Biochemist: The target is the putative HNH nuclease YajD from Clostridium, and the binder is a 63-residue minibinder. All the structures and binding changes we discuss are computed, and no measurement has confirmed them.
Target sequence: MKYKGCPRCKRKMPLEVKGQCEDCKRNKYKYLKTLPSVKRDRVQKVYNNPQWARIRLEAIKRANGLCEVCKAQGRLKAGNEVHHIIKVANGNNHTHYDLDNLIYVCTKCHRIIEAMSLN
Starting binder sequence: QKSAKEEEEEERRREMLEILKRRFKIAASKIKASSGSDSEETRKLLKILRAILNMMFKIMSSQ
Trial 1 changes three binder residues: K25→A and I31→T in helix 1, and L46→Y in helix 2. Does the triple mutant leave the target bound more firmly than the running best, which for now is the starting design?

Structural biologist: No, far less firmly, by prediction. In the starting design, K25 lies against the target's L118, I31 against its I86, and L46 against its D98, D100 and N101. With all three mutations, the model no longer settles on one placement for the binder, so there are no new contacts to read. One plausible factor is I31→T, which puts a more polar side chain against greasy I86, but the trial can't separate the three. The starting design stays the running best.

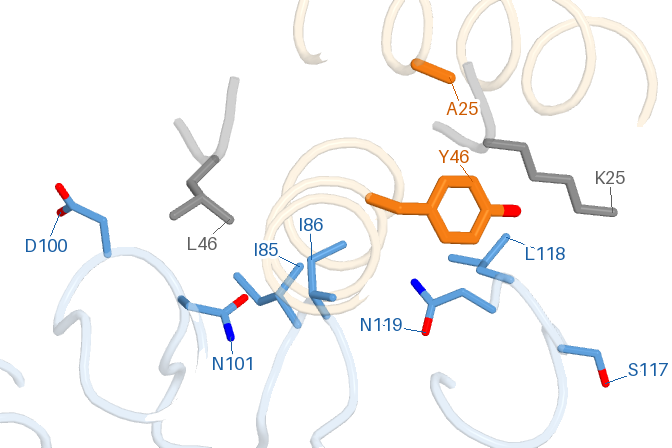
Trial 1, L46→Y and K25→A, with the old side chains in gray, the new ones in orange and target residues including I86, D100, N101 and L118 in blue. Throughout, dashed lines are the polar contacts of just the one model drawn; the text counts only contacts that most of the models share.

Biochemist: Trial 2 stays in helix 2 of the binder, with L46→M, R50→Y and M56→F. Any binding penalty?

Structural biologist: Yes, a large one is predicted. R50 starts out busy: it forms a salt bridge with the target's E68, packs on I85 and hydrogen-bonds through its side chain to the backbone of L102, despite sitting near the like-charged R62. M56 covers the target's M116 and L118. In the mutant, the binder's position becomes uncertain and these contacts can't be traced. A stiffer, bulkier aromatic ring at 56 may fit less well than flexible methionine, though that is only an inference from a combined change. The running best is unchanged.

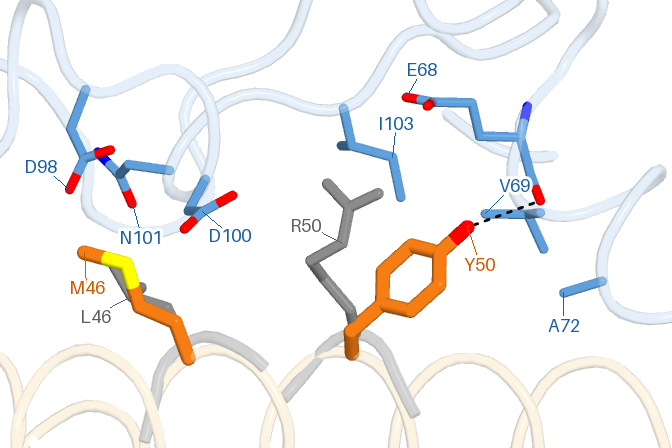
Trial 2, R50→Y and L46→M, drawn with target residues including E68, D98, D100, N101 and I103.

Biochemist: Trial 3 combines L46→I, L53→S and K58→S, all in helix 2. Does that raise, lower or preserve binding to the target?

Structural biologist: It lowers it, and the predicted drop is large. L53 makes only light contact with the target's I85, M116 and L118, while K58 hydrogen-bonds to Q73 through its own backbone. Once mutated, the binder has no dependable predicted placement. Serine at 53 would set a small polar group beside greasy target residues, which may contribute. The K58 bond doesn't depend on the lysine side chain, so its loss is a less obvious culprit. The starting design still leads.

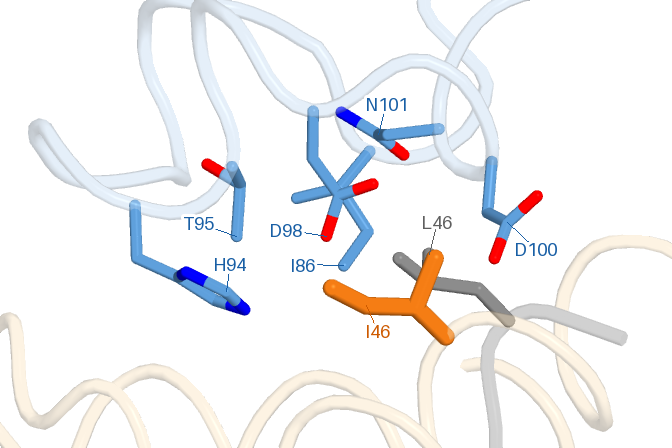
Trial 3, L46→I, beside target residues I86, H94, T95, D98, D100 and N101.

Biochemist: Trial 4 makes S35→G in the loop between the helices, plus R43→A and L46→M in helix 2. Does this make a weaker binder of the target?

Structural biologist: Not weaker, just about equivalent, according to the prediction. A43 gives up R43's salt bridge with the target's D100. M46 still packs on D100 and N101 but leaves D98. In the loop, the backbone hydrogen bond to the target's H94 passes from G36 to G35. Elsewhere, K25 drops its contact with L118 while A28 gains one with I86. The gains may offset the losses, including that of a charge pair. With no improvement, none of these mutations is carried forward.

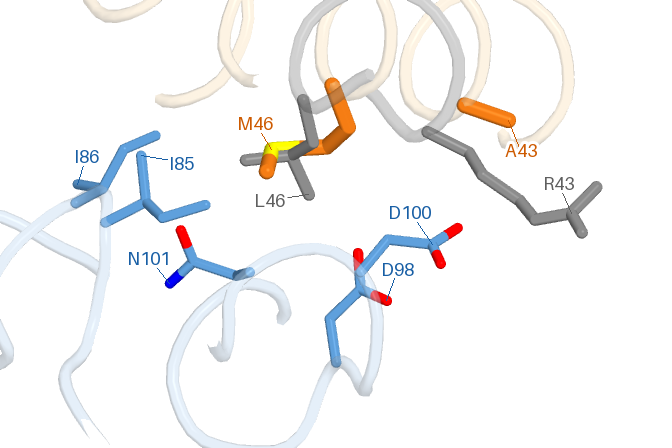
Trial 4, L46→M and R43→A, near target residues I85, I86, D98, D100 and N101.

Biochemist: Trial 5 takes the starting design again and makes F24→Y in helix 1, with L46→F and R50→Q in helix 2. What's that likely to do to binding?

Structural biologist: Likely almost nothing. Y24 still packs on the target's I85 and adds a side-chain hydrogen bond to that residue's backbone, but leaves L118. F46 keeps all of L46's contacts with D98, D100 and N101. Q50 loses the salt bridge with E68 and the packing on I85, and its hydrogen bond moves from the backbone of L102 to that of D100. K32 also picks up hydrogen bonds to N90 and N92. These new polar contacts may make up for the missing charge pair. The running best stays put.

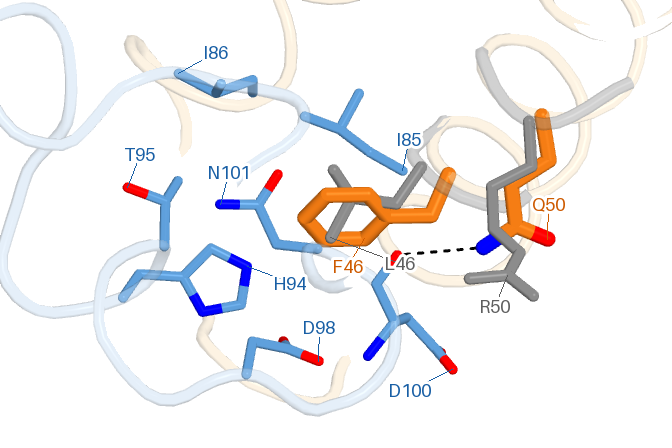
Trial 5, L46→F and R50→Q, with target residues including I85, I86, H94, D98, D100 and N101.

Biochemist: For trial 6 I'm deciding whether to order S35→I and S39→R, both in the loop, together with R50→E in helix 2. Does it bind better or worse than the running best?

Structural biologist: Much worse, as predicted. S35 only brushes the target's N92 and S39 rests on H94, so the most heavily engaged residue being changed is R50. The mutant gives no trustworthy placement. Glutamate at 50 reverses the charge that pairs with the target's E68, so repulsion there is a reasonable suspicion, even with R62 close by. The loop mutations could still share the blame. The starting design remains the one to beat.

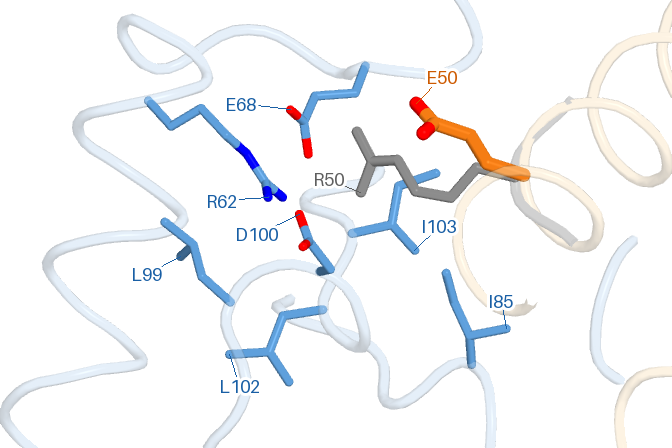
Trial 6, R50→E, among target residues R62, E68, I85, L99, D100, L102 and I103.

Biochemist: Trial 7 is a subtler pair, I31→L in helix 1 and L53→V in helix 2. Is the target held more firmly than by the running best?

Structural biologist: No, the prediction is less firmly. I31 packs on the target's I86, whereas L31 packs on T95 instead. V53 makes only glancing contact with I85 and L118, and no longer reaches M116. K25 also loses L118, and L49 loses I85. Trading greasy I86 for the more polar T95 may cost something, but the two mutations came together. Neither is kept.

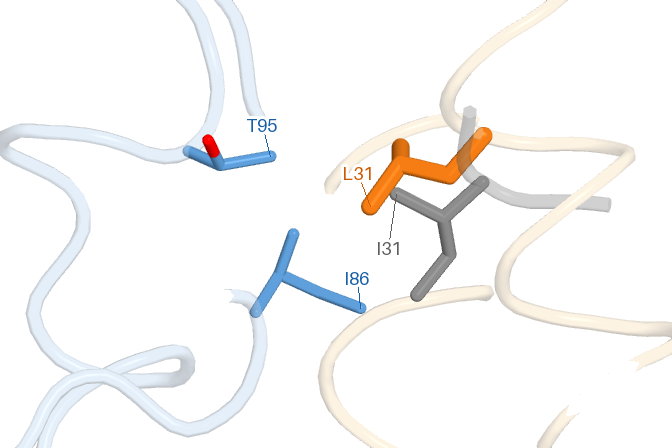
Trial 7, I31→L, beside target residues I86 and T95.

Biochemist: Trial 8 has K25→Q and K32→R in helix 1, and L46→E in helix 2. Any binding penalty from those?

Structural biologist: Yes, a severe one in the model. L46 normally sits against the target's D98, D100 and N101, and K32 against N90. Here the predicted arrangement falls apart, so nothing can be said about replacement contacts. The likeliest problem is charge, since glutamate at 46 would face two target aspartates and like charges repel. The two helix 1 mutations can't be ruled out as contributors. The running best holds.

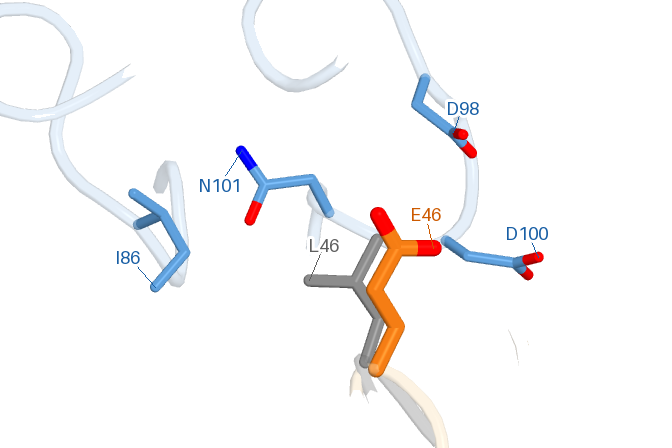
Trial 8, L46→E, facing target residues I86, D98, D100 and N101.

Biochemist: Trial 9 makes L49→A and R50→F, neighbors in helix 2. Does that raise, lower or preserve binding?

Structural biologist: It lowers it, by prediction. L49 packs on the target's I85 and I86, but A49 hardly reaches them. F50 keeps I85 and gains I103, yet loses the salt bridge with E68 and the hydrogen bond to the backbone of L102. F24 gains I86, which evidently isn't enough. Phenylalanine can offer no side-chain hydrogen bond here, whereas Q50 in trial 5 still made one. That may matter, as may the smaller A49. Both mutations are dropped.

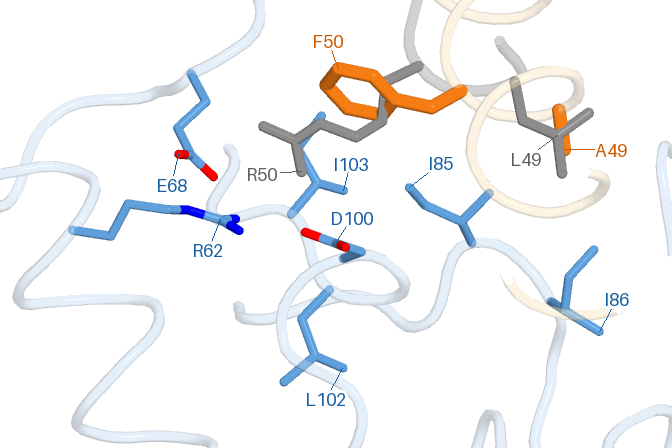
Trial 9, R50→F and L49→A, with target residues including R62, E68, I85, I86, L102 and I103.

Biochemist: Trial 10 replaces two aromatics, F24→A in helix 1 and F57→A in helix 2, and adds K58→I. Is the result a weaker binder of the target?

Structural biologist: Yes, and much weaker in the prediction. F24 covers the target's I85 and L118, while F57 spans V69, C109, I112, I113 and M116. With both cut back to alanine, the model can't place the binder with any assurance. Losing so much greasy surface at once is the natural inference, though the trial doesn't show which position matters more, or whether I58 adds to the harm. The starting design is still the running best.

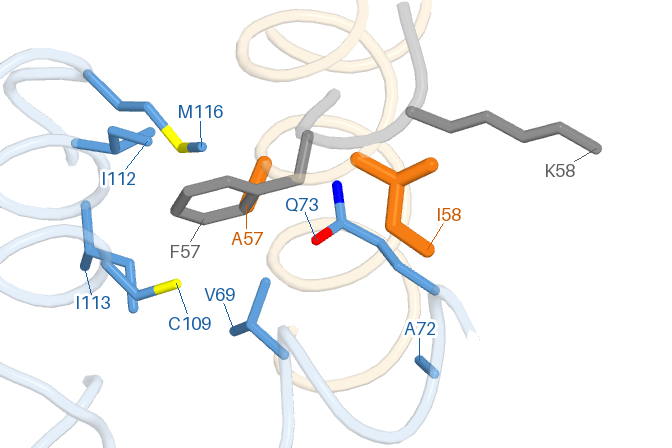
Trial 10, F57→A and K58→I, with target residues V69, A72, Q73, C109, I112, I113 and M116.

Biochemist: Trial 11 makes K32→R in helix 1, with K58→A and S61→D in helix 2. What's that likely to do to binding?

Structural biologist: Likely nothing much. R32 packs on the target's N90 just as K32 does. A58 loses the backbone hydrogen bond to Q73 and merely grazes that residue. D61 gains a salt bridge with the target's R75, a sensible pairing of opposite charges, and A28 gains I86. The new charge pair may simply compensate for what is lost at 58. The mutations aren't carried forward.

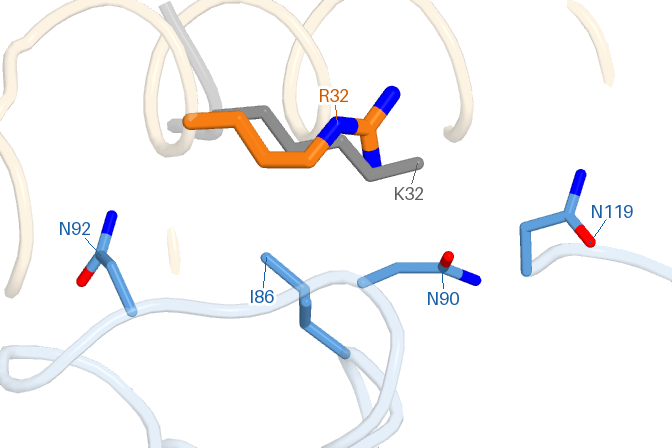
Trial 11, K32→R, beside target residues I86, N90, N92 and N119.

Biochemist: Trial 12 looks conservative, with R50→K and F57→Y in helix 2. Would this variant bind better or worse than the running best?

Structural biologist: Worse, and by a wide margin in the prediction. R50→K preserves the positive charge, and F57→Y preserves the ring, yet the binder loses its well-defined predicted seat. Tyrosine's hydroxyl would bring polarity to F57's greasy surroundings, the target's V69, C109, I112, I113 and M116, which may be the trouble. Lysine may also replace arginine poorly, and the pair leaves that open. The running best survives.

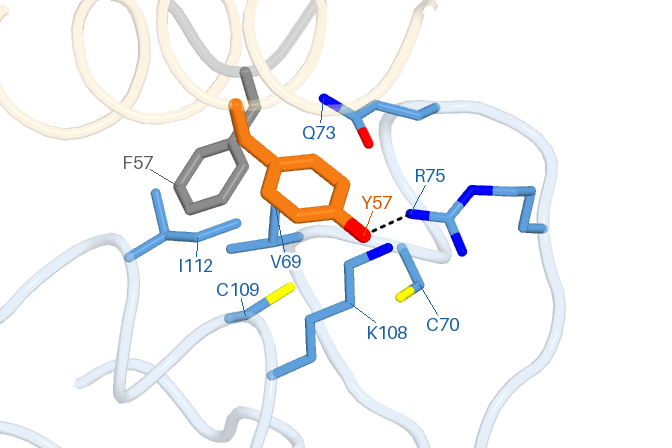
Trial 12, F57→Y, near target residues including V69, Q73, R75, C109 and I112.

Biochemist: Trial 13 returns to both positions 46 and 57 of helix 2, with L46→M and F57→V. Is the target bound more firmly than by the running best?

Structural biologist: Yes, more firmly, by prediction. M46 packs on the target's D100 and N101. V57 keeps V69, I112 and I113 while letting go of C109 and M116. In helix 1, A28 gains I86 and K32 gains hydrogen bonds to N90 and N92, against the loss of K25's contact with L118 and R43's salt bridge with D100. Valine may suit the patch by staying greasy with less bulk, but credit can't be divided between the two mutations. This becomes the running best, so M46 and V57 are carried forward.

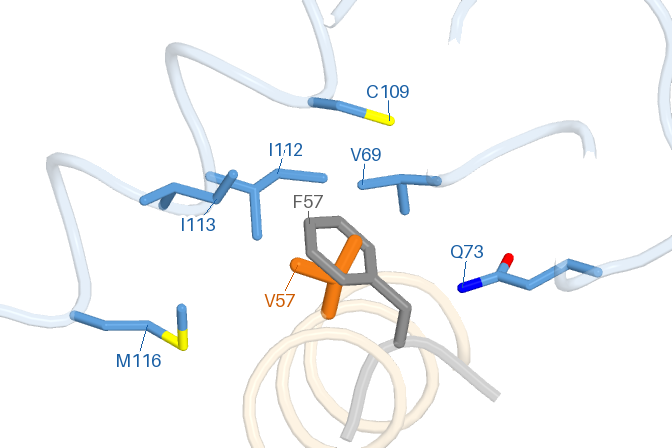
Trial 13, F57→V, with target residues V69, Q73, C109, I112, I113 and M116.

Biochemist: Trial 14 builds on that design with K25→L in helix 1 and K58→H in helix 2. Any binding penalty?

Structural biologist: None, and no bonus either, as far as the prediction goes. In the new running best, K25 only grazes the target's L118, and L25 does little more, touching L118 and N119 lightly. K58 packs on Q73, while H58 just skims it. Both positions contribute modest contacts, which may be why changing them matters little. The design from trial 13 still leads.

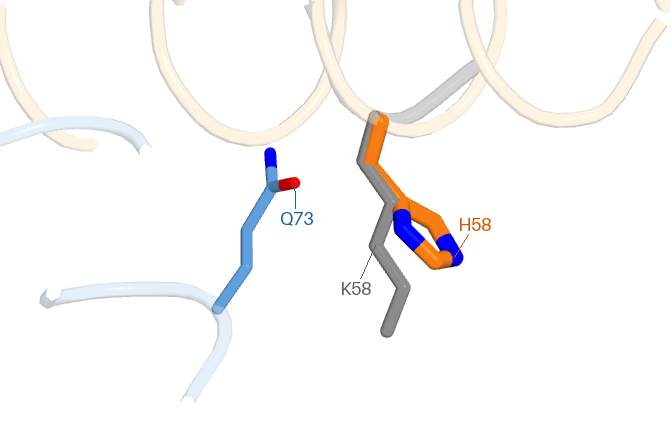
Trial 14, K58→H, beside target residue Q73.

Biochemist: Trial 15 tries K21→N and K32→Y in helix 1, and S37→A in the loop. Does it raise, lower or preserve binding?

Structural biologist: It lowers it, the model predicts. K21 packs on the target's L118, but N21 only skims L118 and M116. Y32 packs on G91 and gives up K32's hydrogen bonds to N90 and N92. S37's faint touch on H94 disappears with alanine. The shorter, polar asparagine may cover greasy L118 less well, but the contacts don't settle which mutation does the damage. The running best stays.

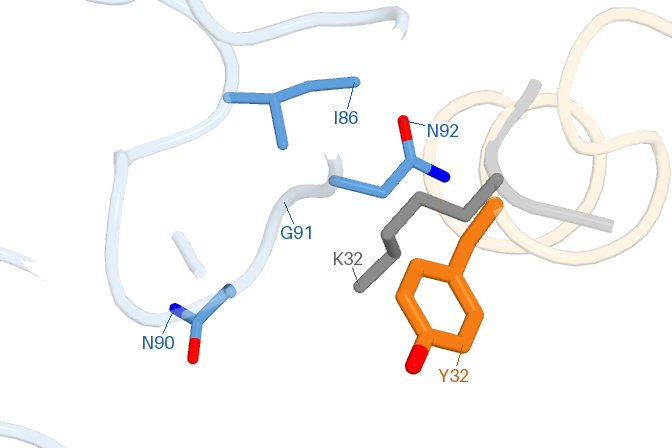
Trial 15, K32→Y, beside target residues I86, N90, G91 and N92.

Biochemist: Trial 16 changes R50→D and M56→Y in helix 2. Would that be a weaker binder of the target?

Structural biologist: Yes, far weaker in the prediction. In the running best, R50 packs on the target's I85 and hydrogen-bonds to the backbones of D100 and L102. M56 covers M116 and L118. The mutant yields no reliable docked arrangement. Aspartate is shorter than arginine and opposite in charge, so it probably can't take over those contacts. Tyrosine at 56 may hurt too, and the two effects aren't separated. Neither mutation is kept.

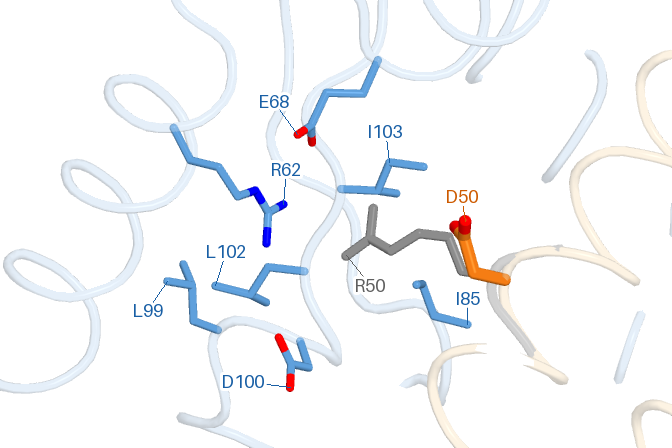
Trial 16, R50→D, among target residues R62, E68, I85, L99, D100, L102 and I103.

Biochemist: Trial 17 has K32→L in helix 1, plus I52→L and L53→I in helix 2. What's the likely effect on binding?

Structural biologist: It is likely to enhance it. L32 gives up K32's hydrogen bonds to the target's N90 and N92 and packs on I86 and G91 instead. I53 keeps I113 but leaves I103. Position 52 has no steady target contact before or after. N54, itself unchanged, now packs on A72. Greasy leucine beside greasy I86 is a plausible source of the gain, though the three mutations came together. All three are carried into the new running best.

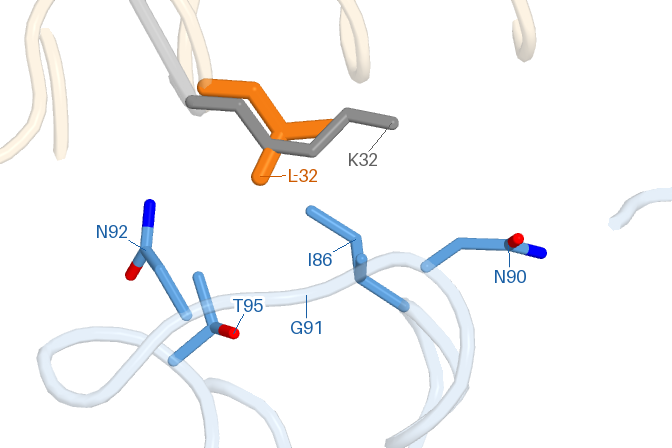
Trial 17, K32→L, beside target residues I86, N90, G91, N92 and T95.

Biochemist: Trial 18 starts from there, with I53→A and N54→I in helix 2. Better or worse than the running best?

Structural biologist: Worse; predicted binding drops. A53 loses I53's packing on the target's I113 and only grazes I85 and M116. I54 packs on I103 but gives up N54's contact with A72 and its backbone hydrogen bond to Q73. V57 gains C109, while K21 loses M116. Alanine's smaller greasy surface may explain part of the decline, but N54→I could matter as well. The running best doesn't change.

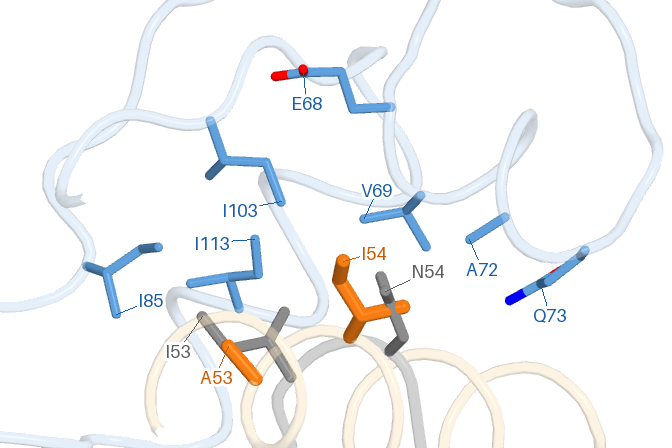
Trial 18, N54→I and I53→A, with target residues including A72, Q73, I85, I103 and I113.

Biochemist: So which design finishes on top, and how does it differ from the start?

Structural biologist: The design from trial 17, predicted to bind far better than the starting one. It carries K32→L, L46→M, I52→L, L53→I and F57→V.
Final binder sequence: QKSAKEEEEEERRREMLEILKRRFKIAASKILASSGSDSEETRKLMKILRALINMMVKIMSSQ

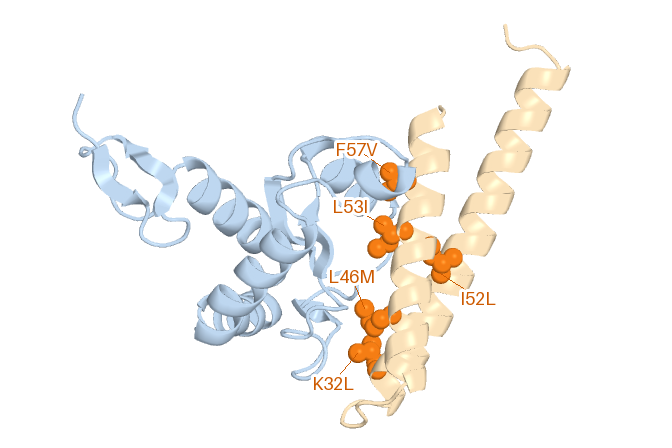
The whole final complex, with the target in pale blue, the binder in pale orange and the side chains that differ from the start as orange spheres.

Biochemist: What does this target want from a binder?

Structural biologist: Mostly greasy side chains of the right size. The predictions favor F24, A28, I31 and L32 in helix 1 and L49 in helix 2, gathered around the target's I85 and I86, with F24 also reaching L118. Farther along helix 2, I53, M56, V57 and M60 cover a patch that includes V69, I112, I113, M116 and L118. At 57, valine appears in the gain, while alanine and tyrosine appear only in large losses. Serine, valine and alanine at 53 all sit in losing combinations, as do both aromatics tried at 56.

Biochemist: And the polar side?

Structural biologist: The predictions favor arginine at 50, which in the final design pairs with the target's E68 and hydrogen-bonds to the backbone of L102. Glutamine there is tolerated in one combination, but both acidic versions coincide with large losses. At 46, beside D98, D100 and N101, methionine is in the best design and phenylalanine is tolerated, while glutamate is best avoided. G36 and N54 add backbone hydrogen bonds to H94 and Q73. Positions 25 and 58 look more forgiving. Most of these mutations were tried in groups, so single changes at 32, 46, 53 and 57 would teach the most next.